# Editing a minibinder against a PTS EIIA type-2 domain

A binding site built from both loops and helices poses a mixed chemical problem. This one, on a PTS EIIA type-2 domain-containing protein from Bacteria candidate phyla, offered nonpolar side chains to bury, backbone groups to hydrogen-bond and charged residues that were costly to strip of water. A 64-residue helical minibinder had to accommodate them all. Every structure, gain, loss and tie described here was computed rather than measured.

Target sequence: MIENYLKGRFKNHLRSREKRQAVKELFETTDQPPPVLQRIYAREREFPTGIGCGVAIPRYLGKEVKEATLSLGLSRGGIEFGTLDRKPVKIIWLLIFPEHERKKYTEILVRLIRLANTEEFRSQVLNVASVEELVELIKDLDR

Starting binder: MNEELVERLKRRLRRAARLEDRKEARREYRRIMEEAFRYQEGGDITEDQYFRVWSEGFKVFAGF

Modelled complex:
């Protein structure tokens, strides 16, 4: 389900050390229209998604989006996102959906939060060596 | 287990998402999430309840 979106959109080792650059690095895994990146920055500034436990979910839902994408990036060293729990973010999802798929968009957001709340996912995802291992981990834990 | 506190926070999120003033909606959203964190930090709600508040926030603010 979630795993089907991640072909070619998994950054096992984010190079960026800063919030905006990490989001841009993930955005570059997509073919989304370039102005969407500024929308993502605006949304994150207005409604930050550093939910805690090392996870953030920057996102955008809009009419200019033609195709839904979900990207995942991992930073073992952590990136400062200004989270309430003051923990660096190591797991960053990027969710970009067309407006007409709002129902699916919210379903996926809820599933991503559920994975974030799963301690086994948070610890094991940082140890995957490949997209194949990531897919298996998500299949095991995304109920 | 303080389910009434969780439901109160969720109702506030729903009201904030309907505000016409986008800046006020943003301020109220941040205030609600700060309160949820402090409740969880203080033991008034569980970590699961805290994440449930985040889920509601993402759902009702999906168009922001």
């Amino acid at each position: 389900m979630i795993e089907n979106y991640l072909k070619g959109r998994f950054k096992n080792h984010l190079r960026s050390r800063e919030k905006r650059q990490a989001v841009k690095e993930l955005f570059e895994t997509t073919d989304q229209p370039p102005p969407v990146l500024q929308r993502i920055y605006a949304r994150e500034r207005e409604f930050p998604t550093g939910i805690g436990c090392g996870v953030a979910i920057p996102r955008y839902l809009g009419k200019e989006v033609k195709e839904a994408t979900l990207s995942l990036g991992l930073s073992r060293g952590g990136i400062e996102f200004g989270t309430l729990d003051r923990k660096p973010v190591k797991i960053i999802w990027l969710l970009i959906f067309p407006e007409h798929e709002r129902k699916k968009y919210t379903e996926i957001l809820v599933r991503l939060i559920r994975l974030a709340n799963t301690e086994e996912f948070r610890s094991q995802v940082l140890n995957v060596a490949s997209v194949e291992e990531l897919v298996e981990l998500i299949k095991d834990l995304d109920r | 287990m303080n389910e009434e506190l969780v439901e109160r926070l969720k109702r506030r999120l729903r009201r904030a998402a309907r505000l016409e003033d986008r800046k006020e909606a943003r301020r109220e959203y941040r205030r609600i999430m700060e309160e949820a964190f402090r409740y969880q930090e203080g033991g008034d709600i569980t970590e699961d309840q805290y994440f449930r508040v985040w889920s509601e926030g993402f759902k009702v603010f999906a168009g922001f």

Binder helix 2 lay along the target's E46, F47 and P48 and reached its L84 and D85. Binder helix 3 ran across the target's I51, L109, I113 and N117, ending in a short tail near the target's R43 and Y105. Each trial edited the current lead, initially the starting binder, and was compared with it. Edits always refer to binder residues.

## Trial 1: A62I

The binder's tail residue A62 rested against the target's Y105. Replacing it with isoleucine ranked lower, and the edit was dropped. No reliable bound structure emerged, so crowding by the larger, branched side chain was only a possible explanation.

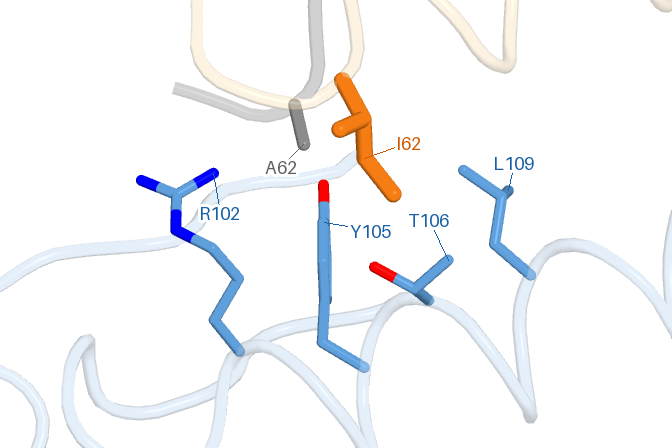
A62I near target R102, Y105, T106 and L109, with the old side chain in gray, the new one in orange and target residues in blue. These views use one predicted model apiece and draw its polar contacts as dashes; the text counts only contacts that most of the models share.

## Trial 2: Y29R/F64Q

Binder Y29 in helix 2 and the terminal F64 both touched target F47, and the backbone of F64 hydrogen-bonded to target R43. The pair of edits ranked far lower and was discarded. The complex could not be modelled with confidence. Removing both rings may have left target F47 poorly covered, but neither edit could be blamed individually.

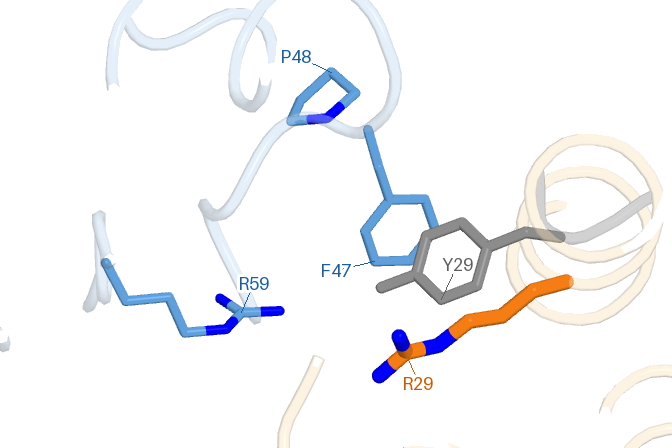
Y29R with target F47, P48 and R59.

## Trial 3: R30F

In binder helix 2, R30 leaned on target P48. Phenylalanine here was predicted to be strongly damaging, so arginine stayed. No dependable pose was found. A rigid ring may have fitted poorly where a flexible chain could touch the proline while keeping its charge in water.

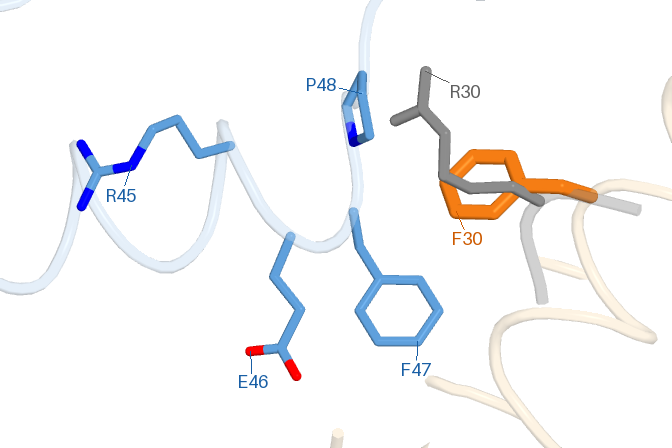
R30F beside target R45, E46, F47 and P48.

## Trial 4: R30V/F64H

These edits changed binder R30, next to target P48, and binder F64, which met target F47 and R43. The variant ranked lower and was set aside. With the binding geometry uncertain, the shorter valine and the more polar histidine ring remained equally open to suspicion.

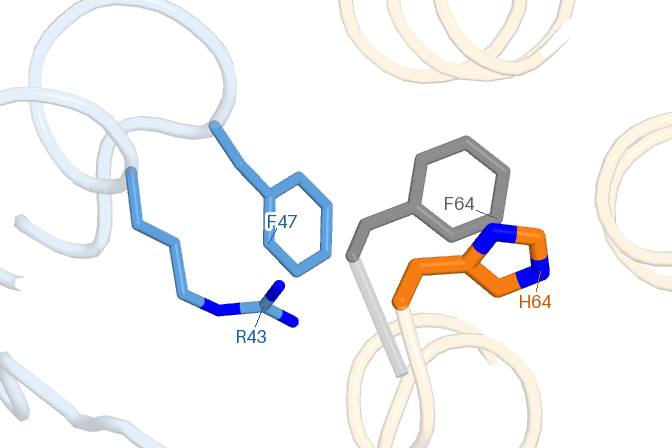
F64H beside target R43 and F47.

## Trial 5: F51T

From binder helix 3, F51 reached the target's I51, C53, I113, A116 and N117. Threonine was predicted to be damaging and was not kept. The model gave no trustworthy pose, but a small polar side chain probably could not fill this largely nonpolar patch.

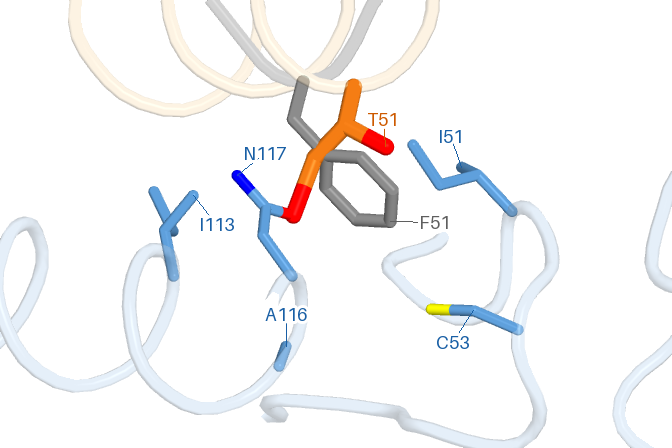
F51T among target I51, C53, I113, A116 and N117.

## Trial 6: E47D/Y50W

In binder helix 3, E47 grazed target C53 and N117, while Y50 hydrogen-bonded to the backbone of target I51. The edited design ranked far lower, leaving the current lead in place. Its placement was unresolved. Tryptophan lacks tyrosine's hydroxyl, and aspartate is shorter and less suited to helices than glutamate, so either could have contributed.

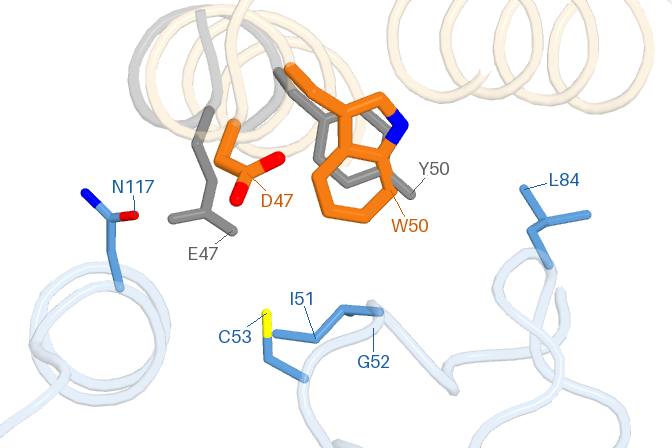
E47D/Y50W with target I51, G52, C53, L84 and N117.

## Trial 7: G57A/F64Q

Binder G57, in helix 3, had no lasting contact with the target, whereas binder F64 touched target F47 and made a backbone hydrogen bond to target R43. This pair ranked higher and became the current lead.

Binder A57 still had no steady partner, and Q64 kept the contacts phenylalanine had made. Elsewhere, binder Y29 gained a hydrogen bond to the backbone of target P48, and binder W54 settled against target T49. Alanine may have steadied the helix, and glutamine may have suited a partly exposed terminus, but their contributions were not separated.

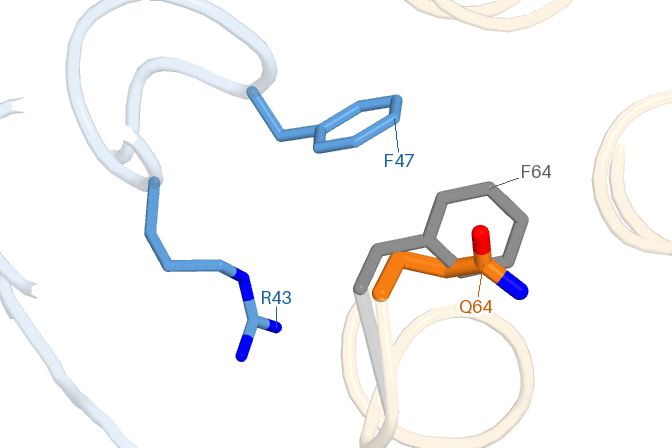
F64Q beside target R43 and F47.

## Trial 8: R30A/K59F

In the current lead, binder R30 touched target P48 and hydrogen-bonded to the backbone of target R45, while binder K59 in helix 3 lay against target T106. The edits were predicted to be damaging and were dropped. Binder F59 still met target T106, but A30 lost its hold on the loop. That loss was a plausible cause, although the new ring could also have mattered.

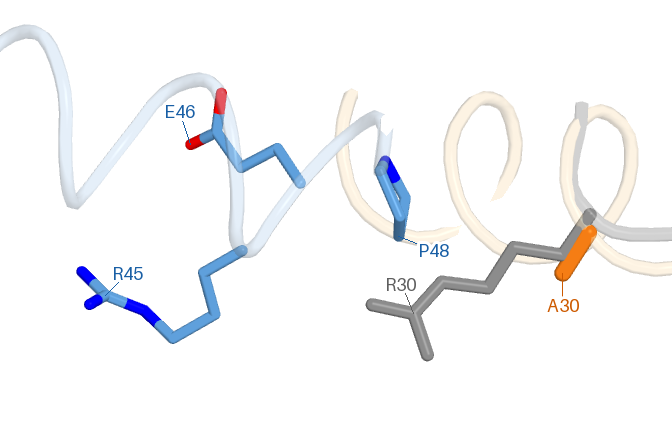
R30A with target R45, E46 and P48.

## Trial 9: F51W/F58R

Binder F51 covered the patch around target I51 and I113. Two turns along helix 3, binder F58 contacted target T49, I51, I57, R59, L109 and I113. Changing both ranked far lower, and the phenylalanines stayed. No convincing complex formed in the model. Arginine would have brought charge into nonpolar surroundings near target R59, and tryptophan may have been too large.

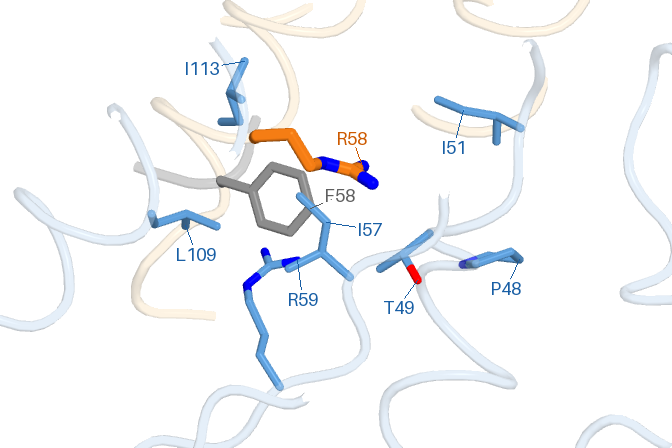
F58R among target P48, T49, I51, I57, R59, L109 and I113.

## Trial 10: E34N

Binder E34, in helix 2, rested on target L84. Asparagine was predicted to be tolerated, ranking about level, and was not adopted. The shorter side chain only brushed the leucine, suggesting that neither close packing nor negative charge mattered much here.

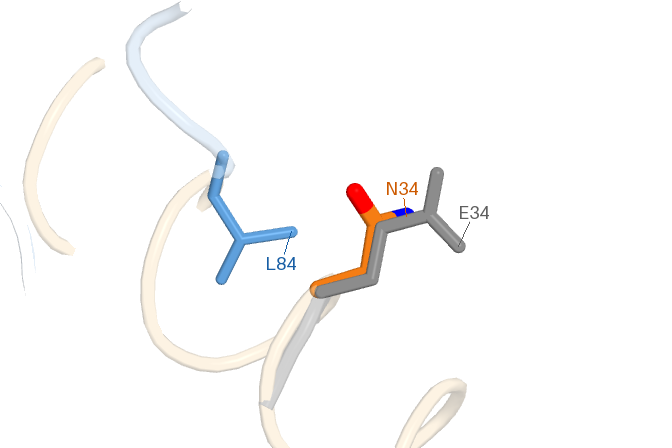
E34N next to target L84.

## Trial 11: F61N

Near the end of binder helix 3, F61 lay against target F47. With asparagine there, the design ranked lower and was rejected. N61 still touched that ring, but binder R30 and E34 left target P48 and L84, respectively, and binder Y50 lost its hydrogen bond to the target I51 backbone. The aromatic pairing seemed to help seat the wider interface.

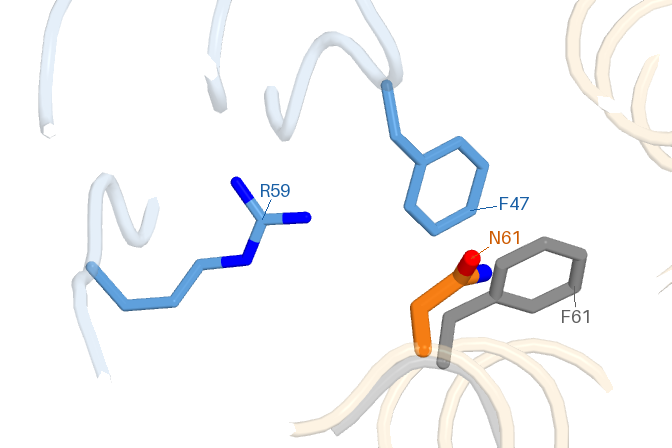
F61N with target F47 and R59.

## Trial 12: R22P/F51G

Binder R22 in helix 2 formed a salt bridge with target E46, and binder F51 filled the patch by target I113. Together the edits were predicted to be severely damaging, and neither was kept.

Binder P22 had no steady contact, and G51 only skimmed target I113 and N117. Hydrogen bonds from binder D48 to target N117 and from binder W54 to the target I51 backbone disappeared, as did binder Q64's contact with target F47. Emptying the patch would fit trial 5, though proline could also have disturbed its helix.

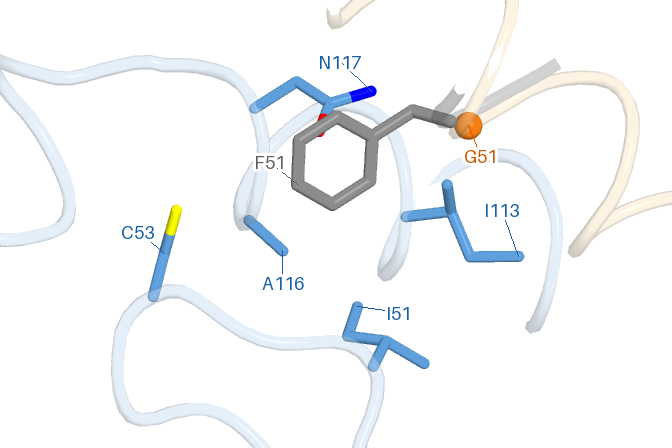
F51G among target I51, C53, I113, A116 and N117.

## Trial 13: A62F

The methyl group of binder A62 touched target Y105. Phenylalanine in its place ranked far lower, so alanine remained. The ring reached target F47 and R59, and a backbone hydrogen bond formed with target Y105, but binder W54 lost its bond to the target I51 backbone. Making room for bulk in the tail may have displaced helix 3.

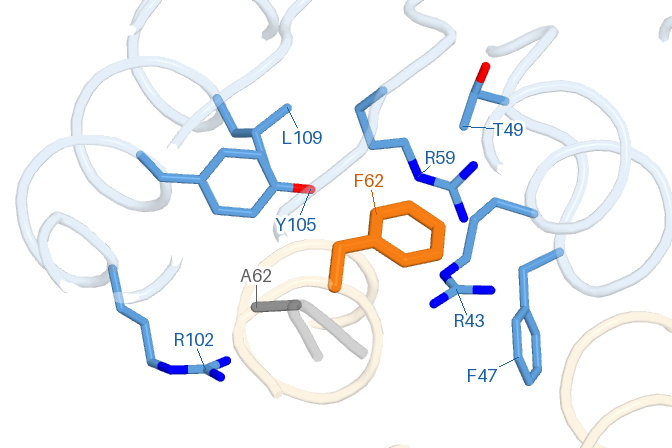
A62F with target R43, F47, T49, R59, R102, Y105 and L109.

## Trial 14: S55A/A62I

Binder S55 in helix 3 lightly touched target V110 and I113, and binder A62 sat against target Y105. This combination ranked lower and was not carried forward. Binder A55 grazed target I113, while I62 met target T49 and R59 and made a backbone hydrogen bond with target Y105. Isoleucine was the likelier culprit, having ranked lower alone in trial 1.

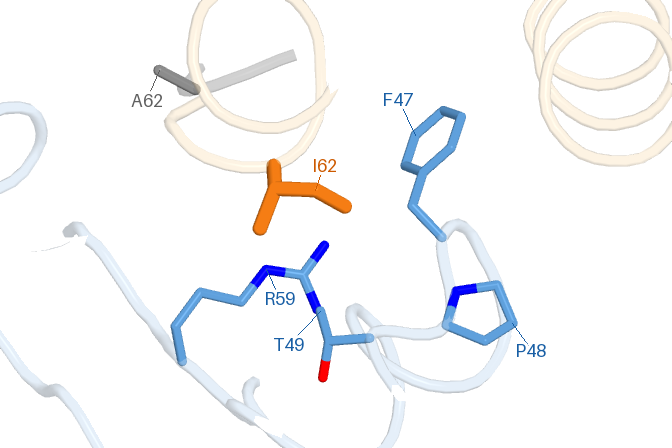
A62I with target F47, P48, T49 and R59, the old binder laid onto the new pose.

## Trial 15: E47Q

Binder E47, early in helix 3, made only glancing contact with target C53 and N117. Glutamine was predicted to be advantageous and entered the current lead. Q47 hydrogen-bonded to target N117. An amide keeps glutamate's reach but can donate as well as accept hydrogen bonds, and losing the charge may have eased its approach alongside binder D48.

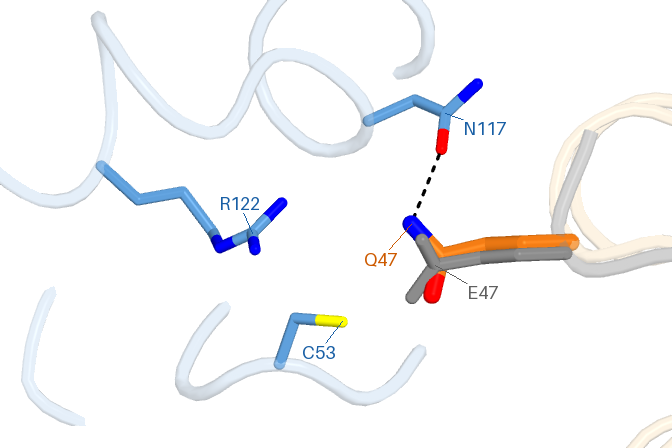
E47Q near target C53, N117 and R122.

## Trial 16: D48S/G63N

Binder D48 in helix 3 hydrogen-bonded to target N117, while G63 in the binder's tail brushed target R43 and R102. The ranking was essentially unchanged, and the current lead stood. Binder S48 kept the bond, and N63 added one to target R102. Binder R26 also met target F47, and the binder F61 backbone bonded to target R43. These additions brought no net gain, perhaps because exposed hydrogen bonds merely replace bonds to water.

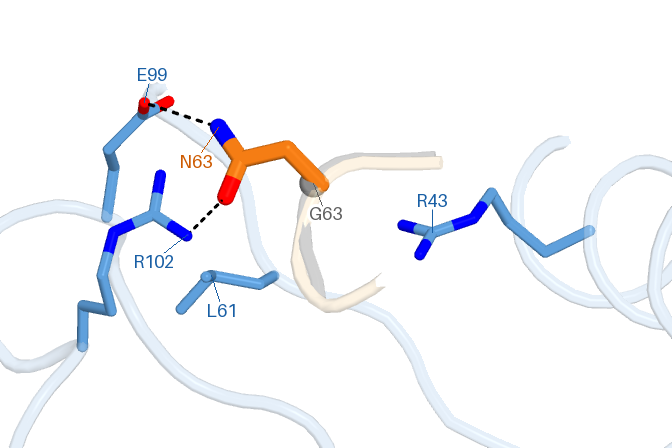
G63N with target R43, L61, E99 and R102.

## Trial 17: Y29R/K59I

Binder Y29 lay against target F47 and P48 and hydrogen-bonded to the latter's backbone, while binder K59 touched target T106. The pair ranked higher, and both edits joined the current lead.

Binder R29 stayed against target F47 and bonded to the backbone of target E46, while I59 still met target T106. Binder W54 gained contact with target F47. Binder R22 lost both its salt bridge to target E46 and its unfavorable proximity to target R43, and binder R30 released the target R45 backbone.

Arginine may have suited the loop's carbonyls, and isoleucine the threonine's methyl group, but neither was tested alone. Y29R had also appeared in the far lower-ranked trial 2, so its value may have depended on the surrounding sequence.

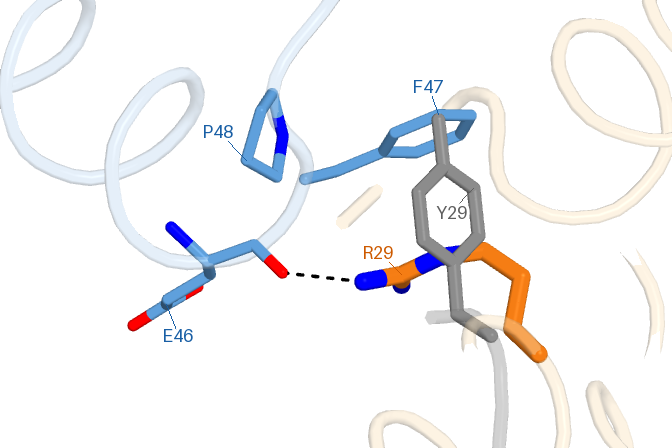
Y29R beside target E46, F47 and P48.

## Trial 18: L5I/D48S

Binder L5, in helix 1, had no steady target contact, and binder D48 hydrogen-bonded to target N117. The edits were predicted to be tolerated, with no clear gain, and were left out. Binder I5 stayed off the interface and S48 again preserved the bond, suggesting that it needed a polar group rather than a charge.

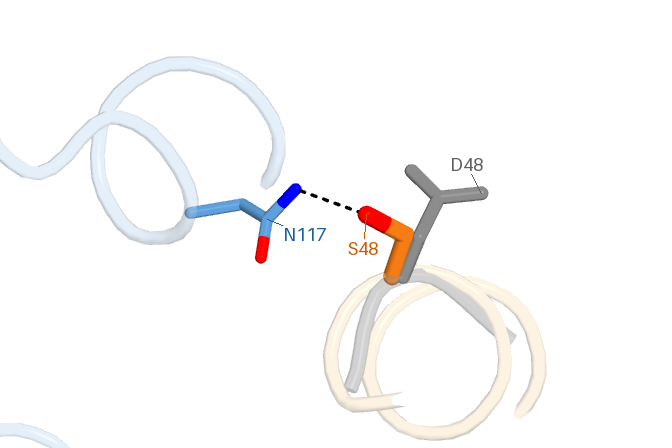
D48S next to target N117.

## Trial 19: R30N/A62I

By now binder R30 had no steady target partner, while binder A62 still touched target Y105. The variant ranked far lower and was discarded. Binder N30 grazed target F47, and I62 spread across target Y105, T106 and L109. These contacts did not explain the drop, though it matched earlier losses at both positions.

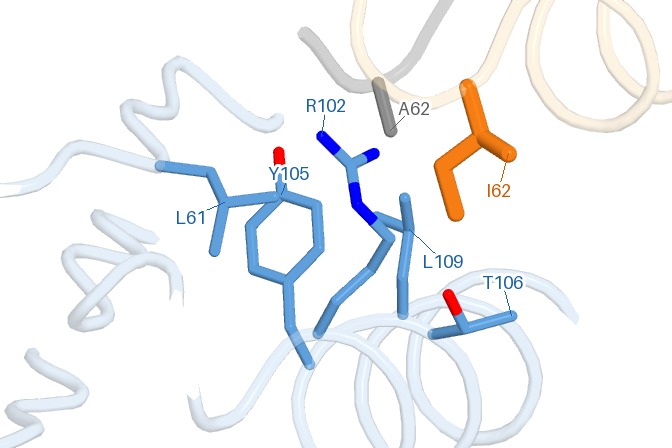
A62I with target L61, R102, Y105, T106 and L109.

## The final design

The best design came from trial 17 and carried Y29R/E47Q/G57A/K59I/F64Q. It ranked far higher than the starting binder, and its interface was modelled with confidence.

Final binder: MNEELVERLKRRLRRAARLEDRKEARRERRRIMEEAFRYQEGGDITQDQYFRVWSEAFIVFAGQ

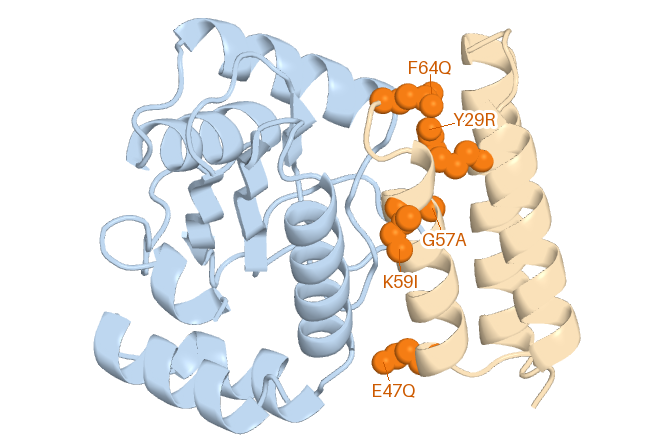
The final complex, with the target in pale blue, the binder in pale orange and side chains that differ from the start as orange spheres.

## What this target wants from a binder

The predictions favored an aromatic face on binder helix 3: F51 against target I51, C53 and I113, F58 against target I51, L109 and I113, and F61 against target F47. Binder W54 joined this face and hydrogen-bonded to the target I51 backbone, while binder F37 covered target L84 and D85. Single edits supported the rings at 51 and 61. The case for F58 came from a paired edit, and W54 and F37 were never varied.

Around that core, the models favored hydrogen-bonding partners for target N117: glutamine at binder position 47, and aspartate or serine at 48. Binder R29 against the target's E46 and F47, I59 against target T106, A57 within the helix and Q64 at the terminus were favored only as members of pairs.

The predictions argued against shrinking binder F51, making F61 small and polar, or enlarging A62, even when added bulk made new contacts. Every variant that replaced binder R30 also ranked lower, although only one changed it alone. Overall, they favored preserving the aromatic core, keeping position 62 small and refining the polar edge.